Client: What chemical problem does this site pose? My target is the glucose-specific EIIA component of the PTS system from Chromobacteriaceae.

Target sequence: MSSITLVAPFSGSVVALANVPDPVFSGLMMGDGLGLNPTSNTLIAPCDGTITQVARTGHALTLTAANGAEVLMHIGIDTVKLNGQGFKPLVRQGQQVKKGDKLIDVDFAGIKGKVPSLTSVVVIANSDEYTLSAKATGSLSAGQSAFMTVTSR

Starting minibinder: MKEELLKSWEEGAESDYPDWEAAAQFFREMIRAVEESEFKDDPEFQKEVKIIKELTKKLLKELFKEEMRRQ

The predicted pose of the binder on its target:
């Protein structure tokens, strides 16, 4: 049994996954997790791991943690439709990262109004193999606030 | 008819998609259509929706795993 605690990947306010305005995420179709309304502009690594996928358009990526948890981070809703506008990936597939490393710079001011929501999600794509606990509430500081604990079964 | 809506969703669940986000976009539209439909409170309709949702979850997980292997 192996446990990791994710730190907040953005500053912002927590949104329960059920309240994310995307029925694919709120319906747990990509795994269990937690949402966040961001107030900072750089997505950071919530834990150590390996970047295992970066979306071609830079709006999402997956970090695989040491305990095998596949941490999918998706910025905003319908942001794939922006075709990369507003997103600058700072890492590549295969890169090892440490908690707090910068992953994606986001121009939230420039994309606001072009998508239905800036609400972002962190889901564990293989969450059926894990217990998620200690989900945060309220306002968080990127890289400092505990976000969620992910424990292998 | 509610049969046409469920058939559209089933056909989408059996389609090929280039990546999981393409599949997710179609399923967002289908979920919204179900929630806006005149059938949303029909118990038989909801039983079928539940079955198709589980198939959709399995498809999305499979597509996600394939993308992880390709990259």
């Amino acid at each position: 049994m192996s446990s990791i605690t994710l730190v907040a990947p953005f500053s912002g306010s927590v949104v329960a996954l059920a309240n994310v305005p995307d029925p694919v995420f709120s319906g747990l179709m990509m795994g269990d997790g937690l949402g966040l309304n961001p107030t900072s502009n750089t997505l950071i690594a919530p834990c150590d791991g390996t970047i295992t996928q970066v979306a071609r358009t830079g709006h999402a990526l997956t970090l695989t943690a040491a305990n095998g948890a596949e941490v999918l981070m998706h910025i905003g809703i319908d942001t794939v439709k922006l075709n990369g506008q507003g997103f600058k990936p700072l890492v590549r597939q295969g890169q090892q990262v440490k908690k707090g490393d910068k992953l994606i710079d986001v121009d939230f001011a420039g994309i606001k109004g072009k998508v239905p929501s800036l609400t972002s999600v962190v889901v564990i794509a293989n969450s059926d193999e894990y217990t998620l606990s200690a989900k945060a509430t309220g306002s968080l500081s990127a890289g400092q606030s505990a976000f969620m604990t992910v424990t292998s079964r | 008819m509610k049969e046409e809506l469920l058939k559209s969703w089933e056909e989408g669940a059996e389609s090929d998609y280039p990546d999981w986000e393409a599949a997710a976009q179609f399923f967002r539209e289908m979920i919204r259509a179900v929630e806006e439909s005149e059938f949303k409170d029909d118990p038989e309709f909801q039983k079928e929706v539940k079955i198709i949702k589980e198939l959709t979850k399995k498809l999305l997980k499979e597509l996600f795993k394939e993308e992880m292997r390709r990259q």

Consultant: The binder must cover an oily patch while accommodating histidines and acidic groups, which are costly to bury without partners. It starts with its second and third helices against the target's Pro23, Val24, Phe25, Met29 and Met30. All structures and outcomes here are model predictions, so experiments could show different binding effects.

Client: What happens if I mutate the binder's arginine 28 to tyrosine and methionine 68 to leucine?

Consultant: That design is far inferior to the start by the score. Arg28 formed a salt bridge with the target's Asp22, and Met68 lay against its Thr52, Gln53, Thr62 and Glu70. Tyrosine cannot supply that charge, but the new complex is too uncertain to interpret.

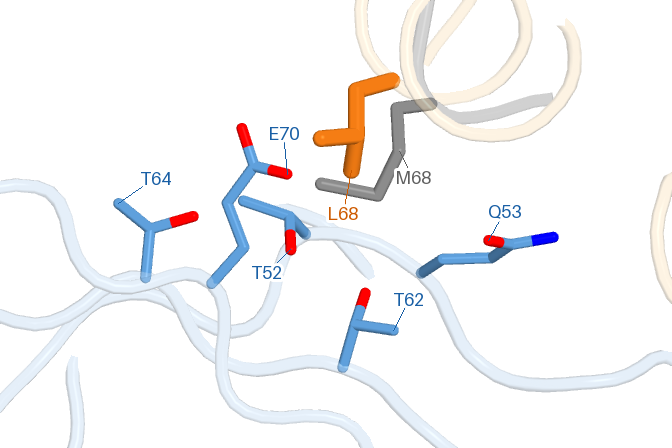
Methionine 68 to leucine near the target's Gln53, Thr62 and Glu70, with old side chains gray, new ones orange and target residues blue. In every panel, a dashed line is a polar contact in that particular model; the text follows the consensus of the predictions, so the two can differ.

Client: And leucine 60 to valine with lysine 61 to valine?

Consultant: Again far inferior, with no reliable placement. Leu60 covered the target's Met29 and Met30, while Lys61 paired with its Asp128. Valine is shorter, uncharged and less suited to helices, any of which could matter.

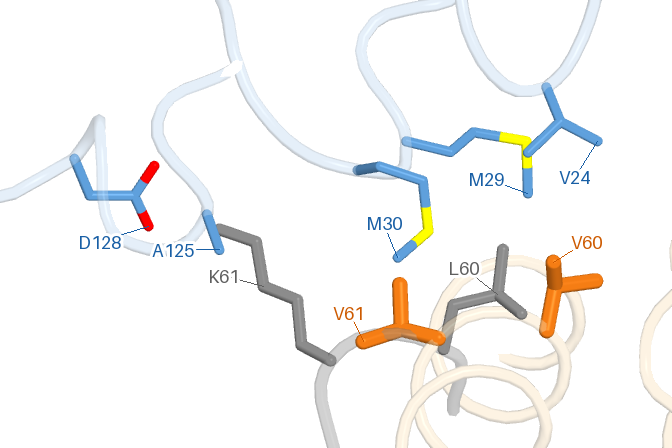
Leucine 60 to valine and lysine 61 to valine beside the target's Met29, Met30 and Asp128.

Client: Tryptophan 20 to methionine, plus arginine 28 to methionine?

Consultant: The score puts it far below the start, and its docking is unresolved. Trp20 spanned the target's Phe25, Met30, Leu72 and His74. Losing both that broad ring and Arg28's charge plausibly removes two anchors.

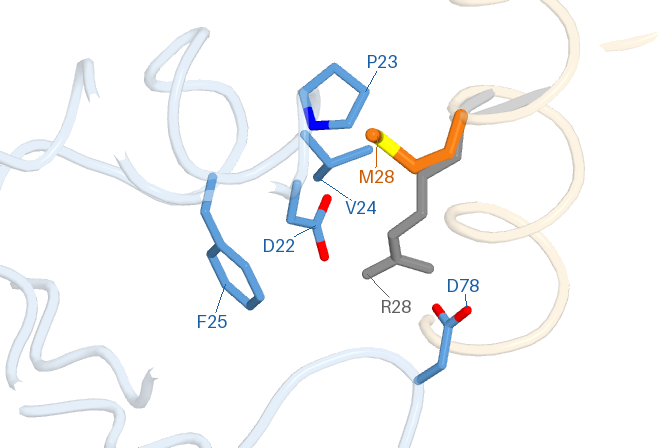
Arginine 28 to methionine, overlaid on the earlier pose near the target's Asp22, Pro23 and Val24.

Client: What about arginine 28 to tyrosine with methionine 68 to phenylalanine?

Consultant: Far inferior as well. The binder repositions, with Tyr28 keeping only the target's Pro23 and Phe68 meeting its Gln53, Val54 and Ala55. The salt bridge disappears and Trp20 leaves the target's Leu72, so the rings seem to compensate poorly.

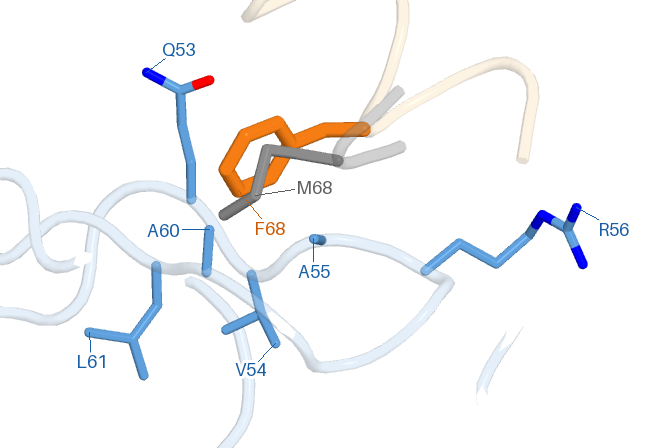
Methionine 68 to phenylalanine near the target's Gln53, Val54 and Ala55, with the old binder overlaid on the new pose.

Client: Suppose I take alanine 24 to threonine and phenylalanine 64 to lysine.

Consultant: You get a far inferior design with no dependable structure. Ala24 sat against the target's Val24, and Phe64 against its Met30, Thr62, Leu72 and Ala125. Burying a charge there is probably costly, though threonine could also crowd its neighbor.

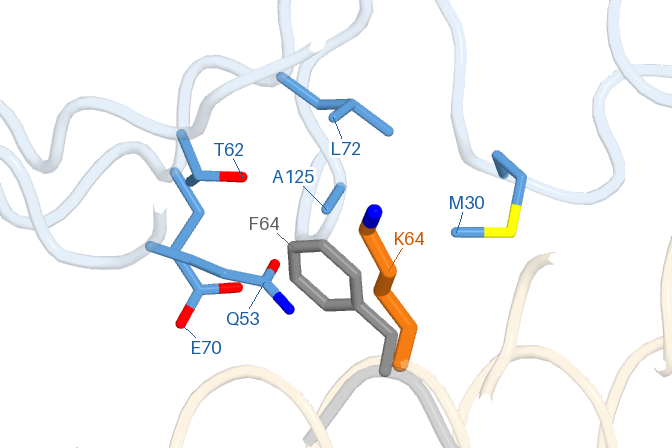
Phenylalanine 64 to lysine, overlaid on the earlier pose near the target's Met30, Thr62 and Leu72.

Client: Alanine 24 to tyrosine and isoleucine 31 to valine?

Consultant: By the score, far inferior. Tyr24 adds a hydrogen bond to the target's Asp22, and Val31 keeps isoleucine's partners, the target's Pro23 and Met29. However, the binder moves, and Trp20 loses the target's Phe25, Met30 and Leu72. Position 24 may lack room for a larger side chain.

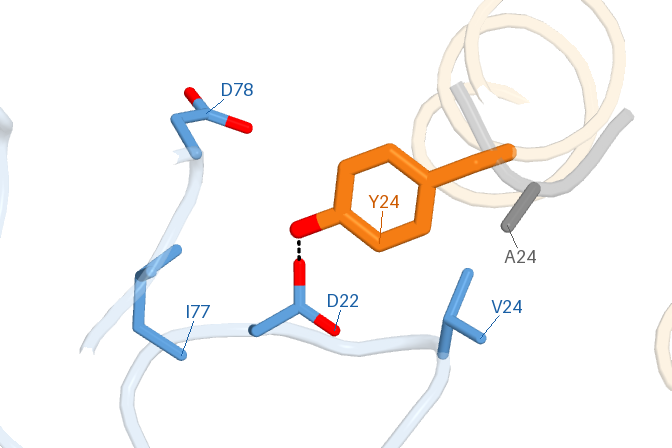
Alanine 24 to tyrosine beside the target's Asp22 and Val24.

Client: How about arginine 69 to alanine with arginine 70 to leucine?

Consultant: This design is superior by the score and becomes the current lead. Neither position, near the end of the third helix, holds a lasting target contact before or after. Elsewhere, the binder's Phe27 gains the target's Pro23, Val24 and Met29, while Gln71 loses some contact with the target's Gln93. The added nonpolar coverage may help, but the contacts don't explain how it arises.

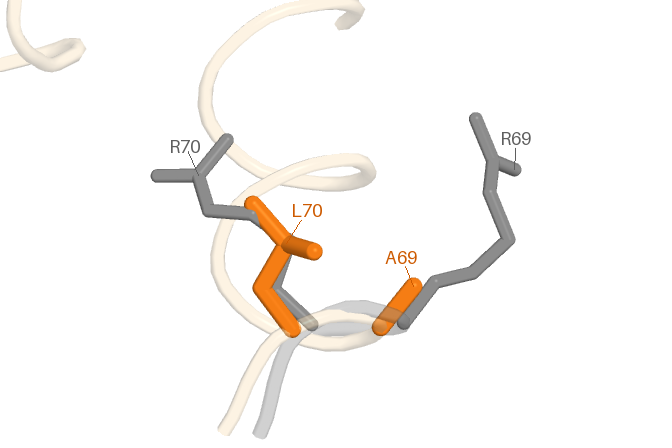
Arginine 69 to alanine and arginine 70 to leucine, with no target residue close enough to draw.

Client: From that lead, tryptophan 9 to phenylalanine and leucine 70 to lysine?

Consultant: It is about level, so the lead stands. Position 9, in the first helix, stays off the target, and Lys70 merely grazes the target's Gln93. New polar contacts, including the binder's Asp19 with the target's Arg56, may offset Phe27 losing the target's Pro23 and Val24.

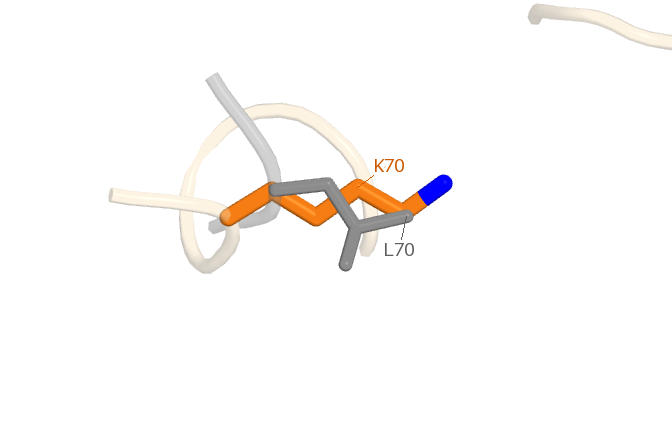
Leucine 70 to lysine, with no target residue near enough to show.

Client: Glutamate 21 to arginine, together with glutamine 71 to glutamate?

Consultant: Far inferior to the current lead, and the binder cannot be placed reliably. Glu21 hydrogen-bonded to the target's His59 and His74, while Gln71 touched its Gln53 and made a backbone hydrogen bond with its Gln93. A long cation may suit those histidines poorly, though either mutation could be responsible.

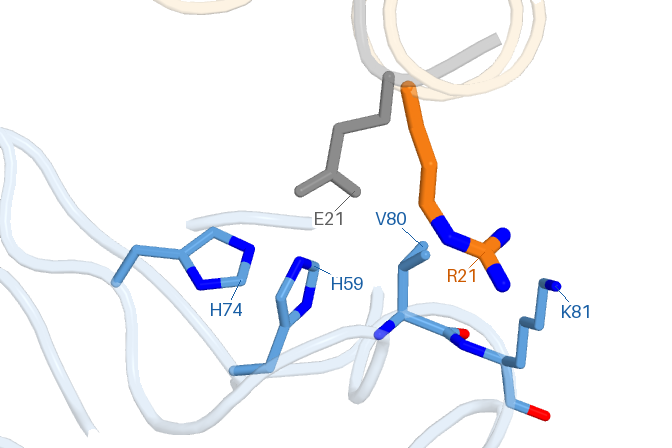
Glutamate 21 to arginine, overlaid on the earlier pose near the target's His59, His74 and Val80.

Client: Arginine 28 to tyrosine with lysine 61 to tyrosine?

Consultant: The score rates it far inferior. Tyr28 meets the target's Pro23 and Met29 but loses the salt bridge. Tyr61 trades lysine's hydrogen bond to the target's Ala125 backbone for one to its Glu70. The binder settles differently, bringing Glu21 and Glu54 near the target's Asp78 and Asp128, respectively, where repulsion is likely.

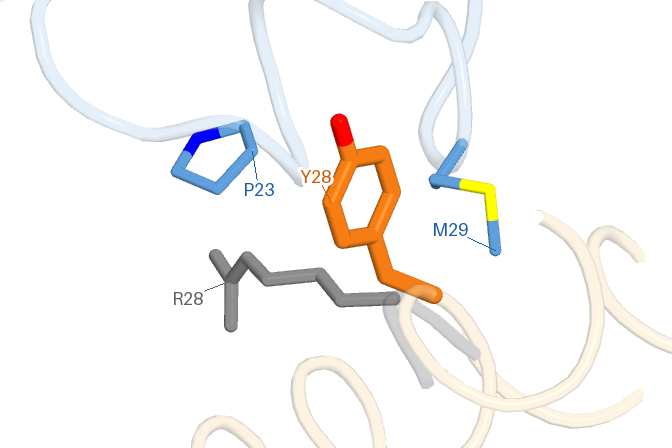
Arginine 28 to tyrosine near the target's Pro23 and Met29, with the old binder overlaid on the new pose.

Client: And phenylalanine 27 to tyrosine with leucine 70 to lysine?

Consultant: That pair is superior by the score, and both mutations enter the current lead. Tyr27 keeps the ring against the target's Pro23, Val24 and Met29, while Lys70 makes a backbone hydrogen bond with the target's Gln93 that leucine lacked. Lys70 brought no gain alongside Phe9, which hints at the tyrosine, but neither mutation is isolated.

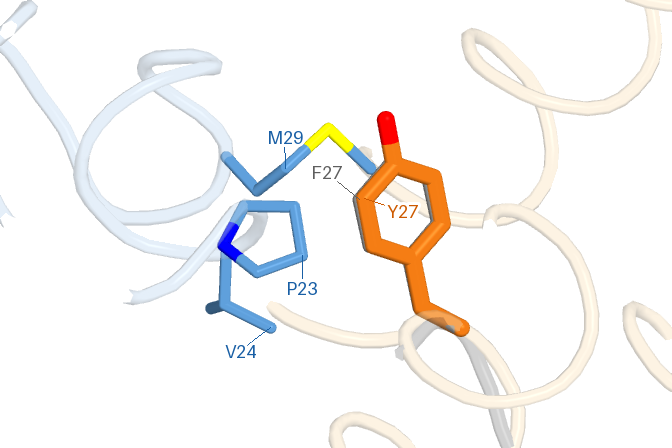
Phenylalanine 27 to tyrosine against the target's Pro23, Val24 and Met29.

Client: Now glutamate 21 to serine and lysine 50 to glutamate?

Consultant: The design is roughly equal, and the lead is unchanged. Ser21 gives up both histidine hydrogen bonds and only brushes the target's Val80, while position 50 stays clear of the target. Arg28 gains a salt bridge with the target's Asp78, which may compensate.

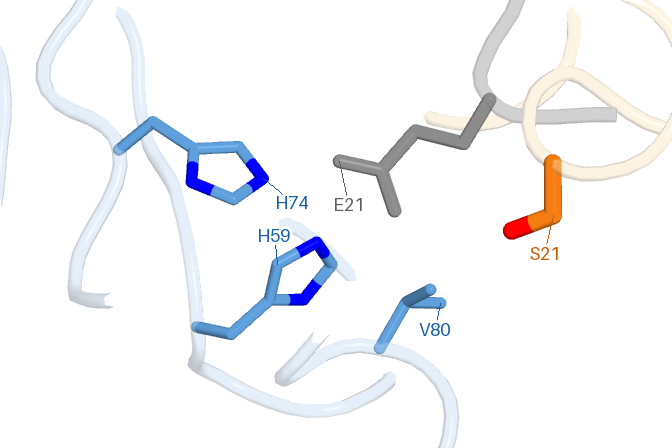
Glutamate 21 to serine near the target's His59, His74 and Val80.

Client: What if glutamate 21 to serine comes with lysine 61 to arginine?

Consultant: Again about even, so neither is kept. Ser21 loses the same bonds, and Arg28 again reaches the target's Asp78. Where Lys61 only skimmed the target, Arg61 hydrogen-bonds to the backbone of its Leu28 and Met29 and touches its Met30, with no net benefit.

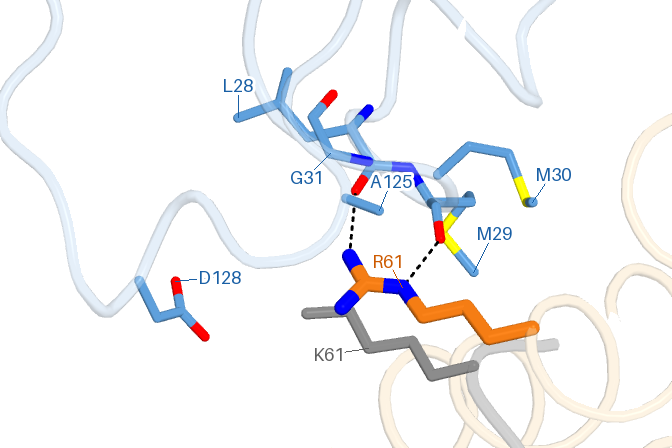
Lysine 61 to arginine beside the target's Leu28, Met29 and Met30.

Client: Tyrosine 27 to histidine and arginine 28 to lysine?

Consultant: This one is far inferior by the score. The smaller, more polar His27 loses tyrosine's hold on the target's Pro23, Val24 and Met29. Lys28 pairs with the target's Asp22 and Asp78 but leaves its Val24. Salt bridges apparently cannot replace the lost nonpolar contact.

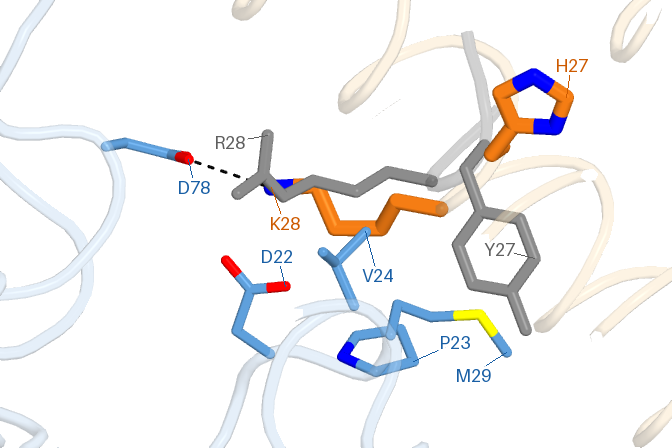
Tyrosine 27 to histidine and arginine 28 to lysine near the target's Asp22, Pro23, Val24 and Met29.

Client: Leucine 60 to tryptophan with lysine 70 to glycine?

Consultant: It comes out far inferior, with no trustworthy arrangement. Tryptophan may be too bulky for leucine's place against the target's Met29 and Met30, and glycine may loosen the tail that reached the target's Gln93.

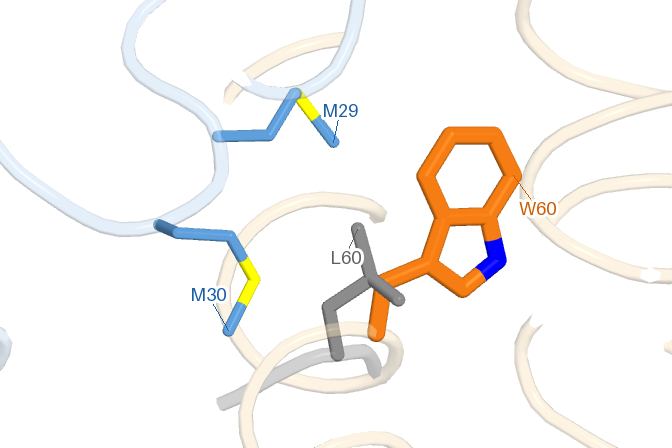
Leucine 60 to tryptophan beside the target's Met29 and Met30.

Client: Glutamate 21 to serine with lysine 61 to aspartate?

Consultant: Far inferior by the score. Ser21 again loses the histidine bonds, Asp61 scarcely reaches the target's Met29, and Arg28 gains no bridge to the target's Asp78. Since Ser21 was tolerated with lysine or arginine at 61, aspartate is the likely cause, perhaps through repulsion from the target's Asp128.

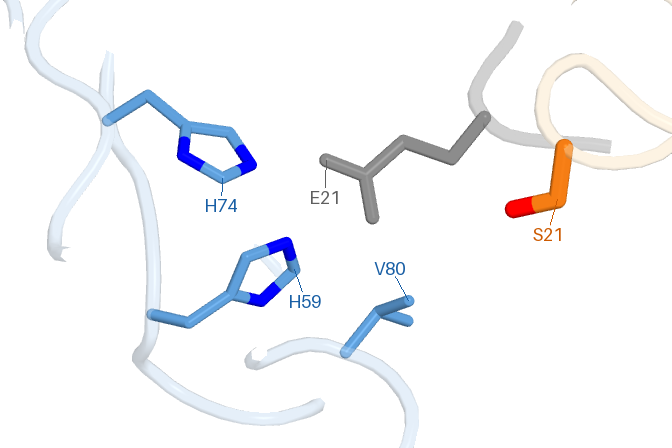
Glutamate 21 to serine beside the target's His59, His74 and Val80.

Client: Which design is best overall?

Consultant: The current lead, which is far superior to the start by the score and has a confidently predicted interface. Its net mutations are phenylalanine 27 to tyrosine, arginine 69 to alanine and arginine 70 to lysine.

Final sequence: MKEELLKSWEEGAESDYPDWEAAAQFYREMIRAVEESEFKDDPEFQKEVKIIKELTKKLLKELFKEEMAKQ

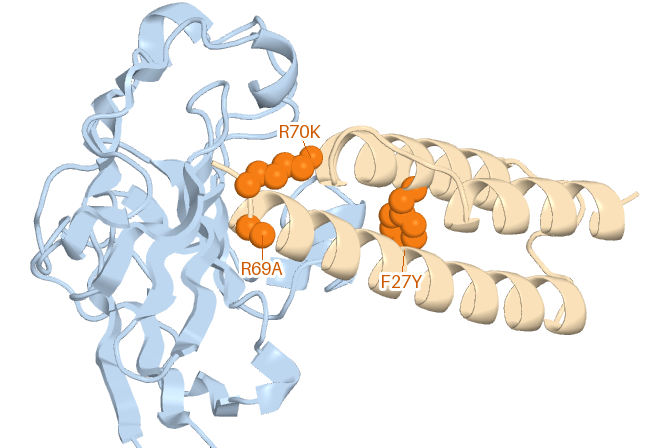
The final complex, with the target pale blue, the binder pale orange and side chains differing from the start as orange spheres.

Client: So what does this target want from a binder?

Consultant: Mutations came in pairs, so individual preferences are inferences. The predictions favor a nonpolar face: Trp20 over the target's Phe25 and Met30, tyrosine or phenylalanine at 27 over its Pro23, Val24 and Met29, a medium-sized Leu60 against both methionines, and Phe64 against its Met30 and Leu72. They also favor a small Ala24 and a flexible Met68.

Around that face, they favor Arg28 beside the target's Asp22, and lysine or arginine at 61. Glu21 suits the target's histidines, although serine is tolerated. They argue against added bulk at 24, resizing 60, histidine at 27, an uncharged 28, lysine at 64, arginine at 21 and acid at 61, and against gaining a polar contact at the expense of nonpolar coverage.